# Mutational analysis of an antibody Fv against an RNA polymerase sigma subunit

The target is an RNA polymerase sigma subunit from Betaproteobacteria, or possibly one domain of it. Its site is a helical surface with a hydrophobic center and a polar, charged rim.

Target sequence: MRDRIEPPAPSAAAARDADICALLAAGDLTMAFDLLMRRYERHLHHLCLALLRRPELASEATQDALVRIWRALPSYNTALGAPSTWMYAITRNRCLSLLAKPDLRVESLSDEDVAFQAEQLSNPSETDNTADSQQVLQQLIGQLPDAQQQCLRLFYFEERQVAEVALMLGQPENTVKTHLHRARANLKHQLQQHGLADPALWLGH

Starting Fv: VH: EVQLQESGPSLVKPSQTLSLTCSVTGDSVTSGFWSWIRKFPGNKLEYMGYIIGTGSTNYHPSLKSRISITRDTSKNQYYLQLNSVTTEDTATYYCASGPFDVWGAGTTVTVSS VL: DIVLTQSPATLSVTPGDSVSLSCRASQSIDSDLHWYQQKSHESPRLLIKYASTRESGIPSRFSGSGSGTDFTLSINSVETEDFGMYFCQQDYTASFTFGGGTKLEIK

Modelled complex:
């Protein structure tokens, strides 16, 4: 069928980060950092909360990551992925370093509590009149196990490629595919119990 | 070239609020890291906190209950408020960017009855 | 908090001498350690970032080394303008801390 493969088109994340890339190429590190924070700071906190399951540790890790991102901006290059993908990896690595310390593993949030707090950060609950179905979908996504929820949000809502999601979450690509498969199955089951359509139709895939 | 200049009172009474201003030229407080540090008698430096371009703040845990860092983007200034001061807050106060790449000249504040 | 312990507290030398200043961290901080100079009546100046990278405009007589917990600032052939305070600082965590300082003074 095809006997030559062109480089794939940039992901939605790469297109979304194009202005940040232009600022980095121009050496305007301060403005690049500002745009990264305006777009992604809240998402980094969500990642830290999902990984650490303790609000005070998540806040500490988020601040640690912001400093590391700021200090690392001069060494960013496109081989490291889109700037946001690279930034997630730095943040994840900081969170994993904290989890390696034995005295930081006490009293963590349940999967349900993490999903609830992340949902509060992501969704205003009363101003959207687009559909009760969309509100139910967001609630059900928030109830997924952490790894499934993270994979689903990055893949479907941020439109990341599986390879990017794997890099951002520090997981093998096959593990990301397994989480996505399970997330879709769980949502399909829950949506059917609410009388709603297949999640693939709601997620636009 | 980034330049920072601290201003505010040189004398504050115990239990009052210390308020300092950092005036910034050569860069915008809407982007990057903007911090406060103090140096006690005896040359001990203590990081106090920072504010970044989005308005998000981070404070040293020992000060978290009584410190506030804010900014005014129209004046290109950021501010330190330290509540309920004691004589142990007597220090030279610095503002800095990046968060410690470029420092202001410093302003000495004495807390005395 | 990550404690940074500097030694010696005071170092008296003659111009032309070569010296080493020590900074020890209470836990590993990788290479996230920076060195500052503060001369009398001046604000601190960044000398070395990330343990070993000289900041632009800093004379080559200044060098840094170390990683983990043990870090060294070296000054090869001290000049008269080098006397003052030297501080290490870590940004391994956003709870930044400074060392207690080393005073470099003329013998």
């Amino acid at each position: 069928m095809r006997d030559r493969i062109e480089p794939p088109a940039p992901s939605a994340a790469a297109a979304r980060d194009a202005d940040i890339c232009a600022l980095l190429a121009a050496g305007d590190l301060t403005m690049a950092f500002d745009l990264l924070m305006r777009r992604y700071e809240r998402h980094l906190h969500h990642l830290c909360l999902a990984l650490l399951r303790r609000p005070e540790l998540a806040s500490e890790a988020t601040q640690d990551a912001l400093v590391r991102i700021w200090r690392a901006l001069p060494s960013y290059n496109t081989a490291l992925g889109a700037p946001s993908t690279w930034m997630y990896a730095i943040t994840r690595n900081r969170c994993l370093s904290l989890l390696a310390k034995p005295d930081l593993r006490v009293e963590s949030l349940s999967d349900e509590d993490v999903a609830f707090q992340a949902e509060q950060l992501s969704n205003p609950s009363e101003t959207d009149n687009t559909a009760d179905s969309q509100q139910v979908l967001q609630q059900l996504i928030g109830q997924l196990p952490d790894a499934q929820q993270q994979c689903l949000r990055l893949f479907y809502f941020e439109e990341r490629q599986v390879a990017e999601v794997a890099l951002m979450l520090g997981q093998p690509e096959n593990t990301v595919k397994t989480h996505l498969h399970r997330a879709r199955a769980n949502l399909k089951h829950q949506l059917q119990q609410h009388g709603l359509a297949d999640p693939a139709l709601w997620l636009g895939h | 070239e980034v330049q920072l200049q601290e201003s505010g009172p040189s004398l504050v009474k115990p239990s009052q609020t210390l308020s300092l201003t950092c005036s910034v030229t050569g860069d915008s407080v809407t982007s990057g890291f903007w911090s406060w540090i103090r140096k006690f008698p005896g040359n001990k430096l203590e990081y106090m906190g920072y504010i970044i371009g989005t308005g998000s703040t981070n404070y040293h845990p020992s000060l978290k209950s009584r410190i506030s860092i804010t900014r005014d983007t129209s004046k290109n200034q950021y501010y330190l408020q330290l509540n309920s001061v004691t004589t142990e807050d007597t220090a030279t106060y610095y503002c800095a960017s990046g968060p410690f790449d470029v420092w202001g000249a410093g302003t000495t504040v004495t807390v005395s009855s | 908090d990550i404690v940074l312990t500097q030694s010696p507290a005071t170092l008296s030398v003659t111009p032309g001498d070569s010296v080493s200043l020590s900074c020890r961290a209470s836990q590993s901080i990788d290479s996230d350690l920076h060195w500052y100079q503060q001369k009398s009546h001046e604000s601190p100046r960044l000398l070395i970032k990330y343990a070993s990278t000289r900041e632009s405009g800093i004379p080559s007589r200044f060098s840094g080394s170390g990683s983990g917990t043990d870090f060294t600032l070296s000054i090869n052939s001290v000049e008269t303008e080098d006397f003052g305070m030297y501080f290490c600082q870590q940004d391994y965590t956003a709870s930044f801390t400074f060392g207690g300082g080393t005073k470099l003074e003329i013998k």

Numbering runs sequentially along each chain. Target F33, L66, V67 and W70 form the center, bordered by D34, R38, E41, Q63, D64, R68 and R71. However plausible, all structures and binding effects here are computed, not measured. Each variant is built on the incumbent, the best design so far.

## Light-chain D32E + Y50R

Light-chain D32E + Y50R improves predicted binding and becomes the incumbent. In CDR-L1, E32 packs against target R68 where aspartate formed a salt bridge, while CDR-L2 R50 gives up tyrosine's contact with target R71. The benefit may be indirect: the light-chain Y92 backbone switches from target R68 to R94, light-chain T93 meets target D64, and the heavy-chain G98 backbone hydrogen-bonds to target R71.

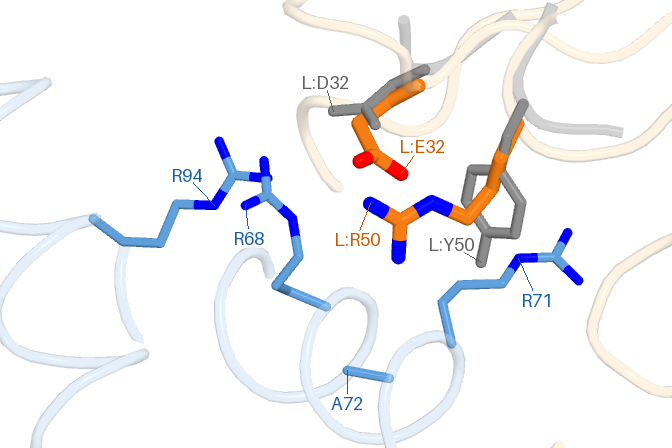
Light-chain D32E + Y50R, with old side chains gray, new ones orange, and target R68, R71 and R94 blue. The close-ups each come from a single predicted structure, whose polar contacts are dashed; the text goes by what most predictions agree on, which may be fewer bonds.

## Heavy-chain G53S + T54S

Heavy-chain G53S + T54S, in CDR-H2, is computed to be strongly unfavorable. Position 53 exchanges a backbone hydrogen bond to target R38 for packing against D34. Lacking threonine's methyl group, S54 still bonds to target E41 but leaves M37 and R38. Losing both holds on R38 together may explain the penalty.

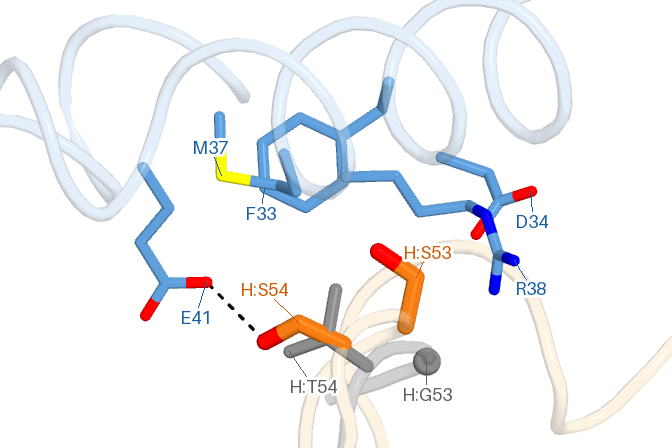
Heavy-chain G53S + T54S beside target D34, M37, R38 and E41.

## Heavy-chain T30K + N58Q

With heavy-chain T30K + N58Q, predicted binding is reduced. CDR-H1 position 30 stays peripheral, and the longer amide at 58 still rests against target Q63. The cost may arise elsewhere, as heavy-chain F33 loses target L66 and hydrogen bonds to target E41 and R94 disappear.

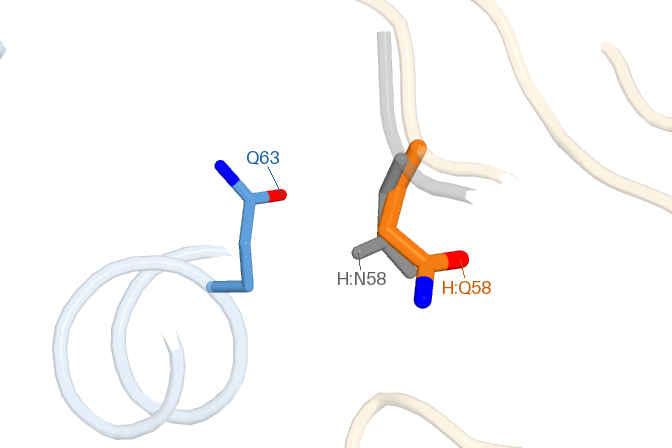
Heavy-chain N58Q beside target Q63.

## Heavy-chain T30S + F33W + P99L

Heavy-chain T30S + F33W + P99L is predicted to stabilize the complex and is carried forward. S30 remains peripheral, W33 covers the same central residues as phenylalanine, and CDR-H3 L99 lies against target R71, which proline only grazed. Added nonpolar surface may outweigh the lost backbone hydrogen bonds from heavy-chain G98 to target W70 and R71, though no single mutation can be credited.

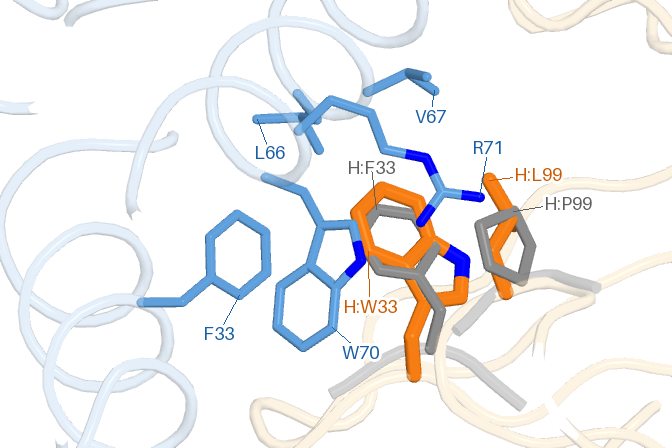
Heavy-chain F33W + P99L with target F33, L66, V67, W70 and R71.

## Heavy-chain I52V + G53N

The heavy-chain I52V + G53N variant is expected to be a weaker binder. Both positions previously made only glancing contact. V52 now packs against target M37, N53 hydrogen-bonds to the target D34 backbone, and heavy-chain S31 also bonds to D34. These gains do not explain the result.

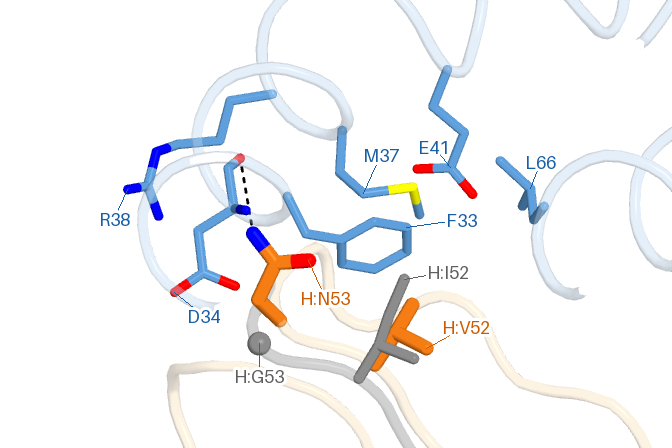
Heavy-chain I52V + G53N near target D34, M37 and R38.

## Heavy-chain W33F + T54S

Heavy-chain W33F + T54S leaves predicted binding essentially unchanged, and the incumbent stays. The smaller ring loses target L66, and S54 trades packing against target M37 and R38 for a hydrogen bond to E41. New contacts, including heavy-chain I52 with target M37 and heavy-chain L99 with target V67, may compensate.

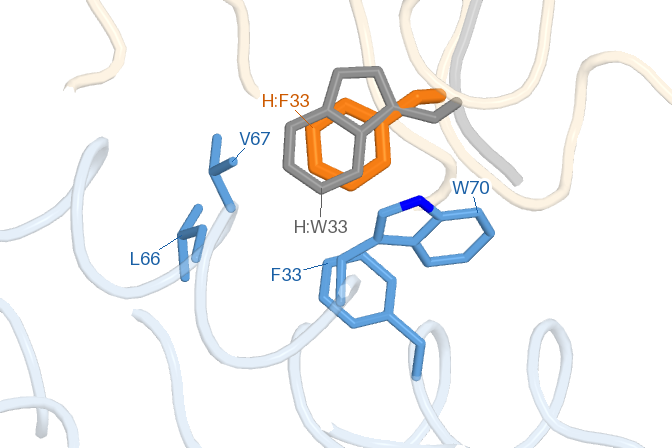
Heavy-chain W33F against target F33, L66, V67 and W70.

## Heavy-chain S30G + light-chain T93Q

Heavy-chain S30G + light-chain T93Q is computed to be about neutral and is not retained. Position 30 only skims target D34 and R38 either way. CDR-L3 Q93 loosens threonine's packing against target D64, suggesting that this edge contact is dispensable.

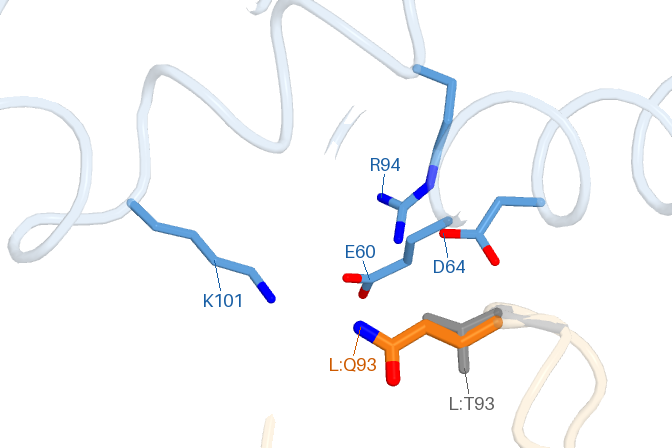
Light-chain T93Q near target D64, R94 and K101.

## Heavy-chain W33S + light-chain F96R

Heavy-chain W33S + light-chain F96R greatly reduces predicted binding. In the incumbent, both rings meet target V67, and W33 spans the hydrophobic center. The variant cannot be placed reliably, but a small hydroxyl and a charged side chain probably suit this nonpolar patch poorly.

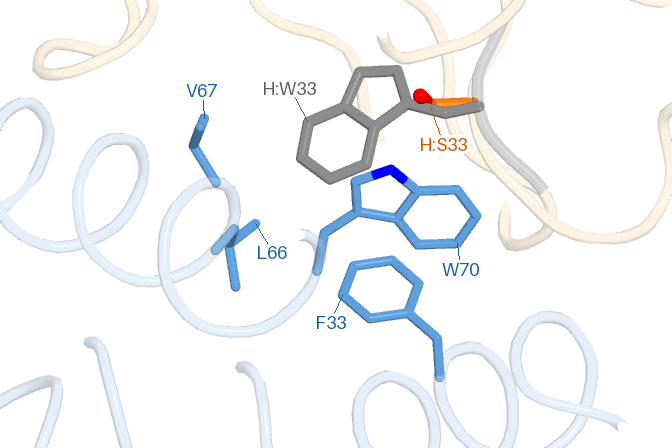
Heavy-chain W33S, laid onto the incumbent's pose, with target F33, L66, V67 and W70.

## Light-chain Q27E + D91L + Y92R

Light-chain Q27E + D91L + Y92R is predicted to destabilize the complex severely. Q27 is peripheral in the incumbent, whereas D91 touches target V67 and pairs with R71, and Y92 leans on target R68. The new pose is uncertain. Leucine cannot keep the salt bridge, however, and R92 may be repelled by the target's arginines.

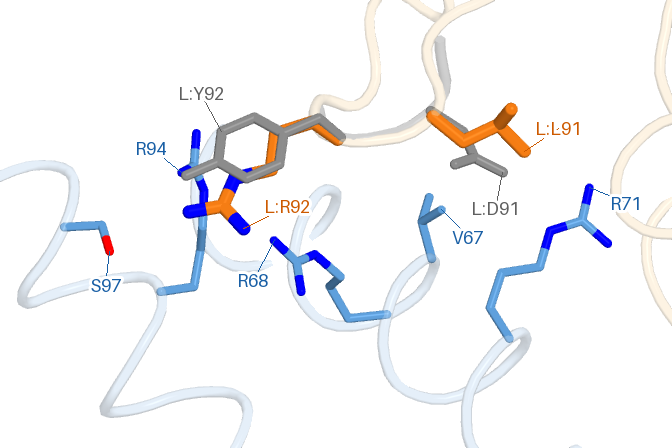
Light-chain D91L + Y92R, laid onto the incumbent's pose, near target V67, R68 and R71.

## Heavy-chain T54S + N58T + G98F

For heavy-chain T54S + N58T + G98F, predicted binding is sharply reduced. S54 loses packing against target M37 and R38, T58 hydrogen-bonds to target Q63 instead of packing there, and F98 reaches target W70, which glycine only brushed. The lost packing, or rearrangement around the bulky ring, may outweigh these gains.

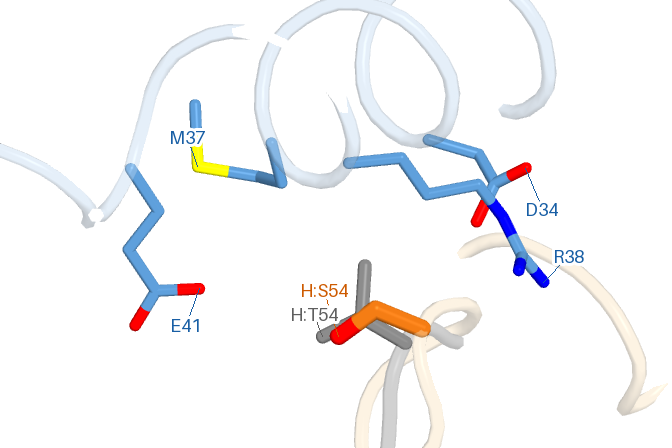
Heavy-chain T54S near target M37, R38 and E41.

## Heavy-chain S31G + W33A

Heavy-chain S31G + W33A is expected to give a much weaker binder. Position 31 is marginal before and after, but A33 retains only a faint touch on target W70 where tryptophan covered the whole center. Uncovering that patch is the likely cost, and light-chain D30 also loses its salt bridge to target R68.

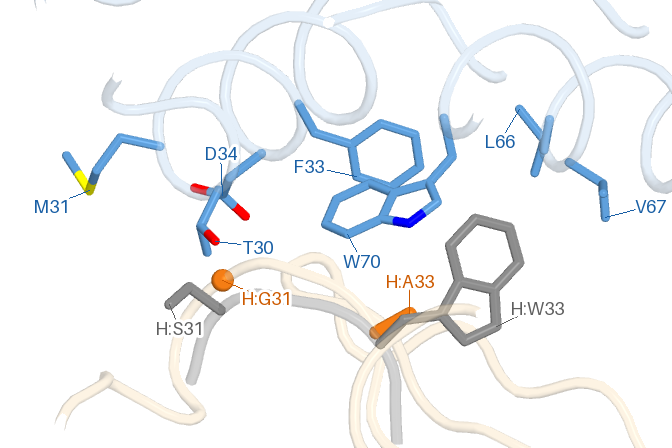
Heavy-chain S31G + W33A with target F33, D34, L66, V67 and W70.

## Heavy-chain S31D + light-chain A94P

Heavy-chain S31D + light-chain A94P is computed to be highly unfavorable. In the incumbent, A94 packs against target Q63 and its backbone hydrogen-bonds to D64. No dependable pose emerges for the variant, but proline lacks the amide hydrogen that this bond probably needs, and D31 may repel nearby target D34.

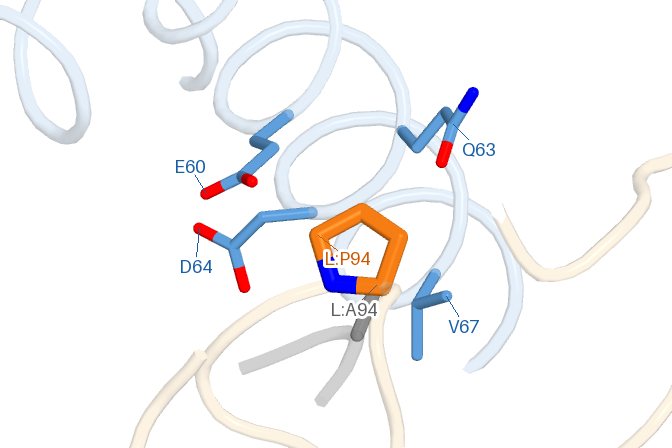
Light-chain A94P near target Q63, D64 and V67.

## Heavy-chain T54S + N58Y

Heavy-chain T54S + N58Y reduces predicted binding. S54 keeps target R38 but loses M37, while Y58 extends beyond target Q63 to L66 and hydrogen-bonds to E41. The larger ring may disturb its neighbors, since heavy-chain Y50 loses its bond to target Q63. The salt bridge from light-chain D30 to target R68 also breaks.

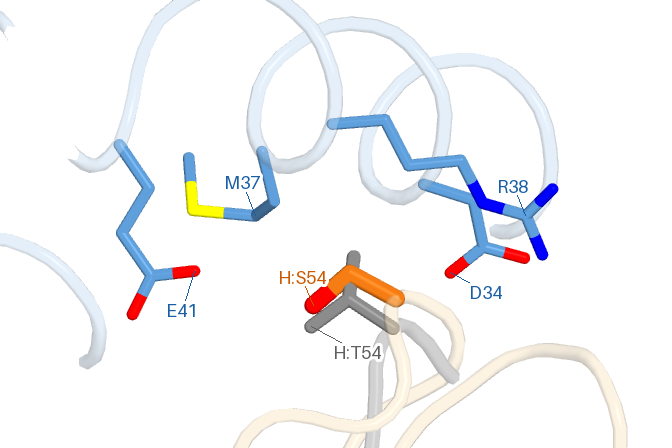
Heavy-chain T54S beside target D34, M37, R38 and E41.

## Heavy-chain Y50L + G98I + light-chain D30E

Heavy-chain Y50L + G98I + light-chain D30E is predicted to be strongly destabilizing. Its geometry is unresolved, so explanations are tentative. Leucine cannot reproduce tyrosine's hydrogen bond to target Q63, isoleucine may crowd target W70 and R71, and the longer glutamate may shift the salt bridge to target R68.

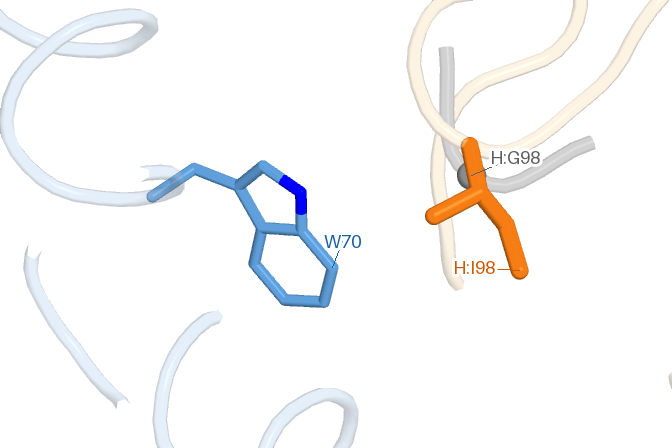
Heavy-chain G98I beside target W70.

## Heavy-chain W33F + G53S

With heavy-chain W33F + G53S, predicted binding is improved, and the variant replaces the incumbent. The restored phenylalanine holds target F33, V67 and W70 but not L66. S53 packs against and hydrogen-bonds to target D34, which glycine scarcely reached, and heavy-chain S31 adds another bond there.

This polar network may supply the gain, although neither mutation is tested alone. Unlike the earlier G53S variant, this one keeps heavy-chain T54 and has no backbone bond from position 53 to target R38 to lose.

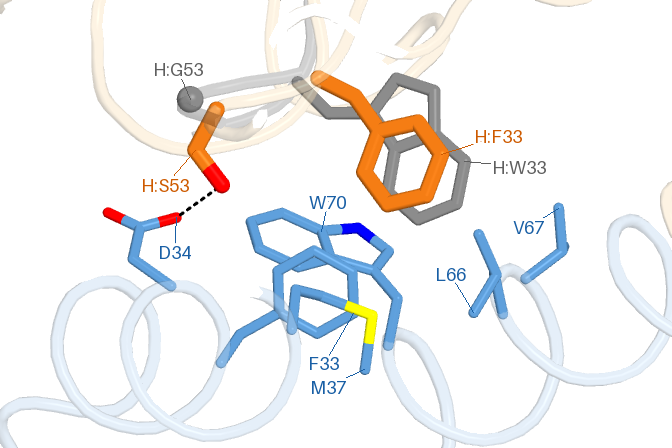
Heavy-chain W33F + G53S with target F33, D34, V67 and W70.

## Heavy-chain T30S + G53S + P99L + light-chain D32E + Y50R

These net mutations define the best design overall. It has a confidently modelled interface and is expected to be a far stronger binder than the starting Fv.

Final Fv: VH: EVQLQESGPSLVKPSQTLSLTCSVTGDSVSSGFWSWIRKFPGNKLEYMGYIISTGSTNYHPSLKSRISITRDTSKNQYYLQLNSVTTEDTATYYCASGLFDVWGAGTTVTVSS VL: DIVLTQSPATLSVTPGDSVSLSCRASQSIDSELHWYQQKSHESPRLLIKRASTRESGIPSRFSGSGSGTDFTLSINSVETEDFGMYFCQQDYTASFTFGGGTKLEIK

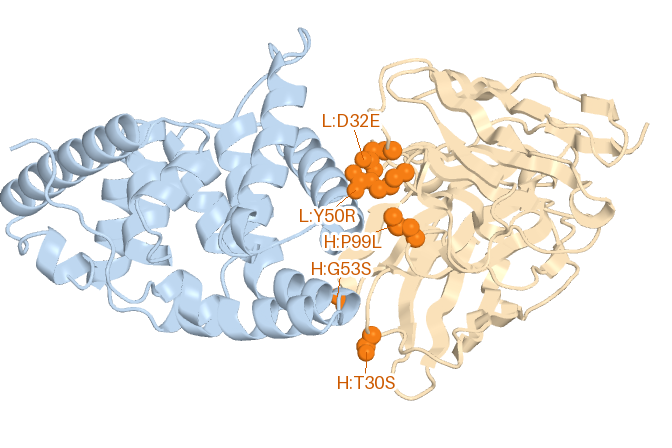
The final complex, with the target pale blue, the binder pale orange and side chains that differ from the start as orange spheres.

The predictions favor nonpolar cover of the target's center: phenylalanine or tryptophan at heavy-chain 33, light-chain F96 on target V67, and heavy-chain L99 on target W70. At the rim, they favor small hydroxyl side chains facing the acids, with heavy-chain S31 and S53 at target D34 and heavy-chain T54 and S56 at target E41. Heavy-chain Y50 and N58 hold target Q63, and the light-chain A94 backbone bonds to target D64. The carboxylates of heavy-chain D101 and light-chain D91 pair with target R71, while light-chain Y92 lies against target R68.

Because the mutations come in combinations, the cautions are inferences. The predictions disfavor small residues at heavy-chain 33, bulk at heavy-chain 98, and the tested replacements of heavy-chain Y50 and N58. In CDR-L3, they argue against losing the acid at 91, placing arginine at 92 or 96, or putting proline at 94.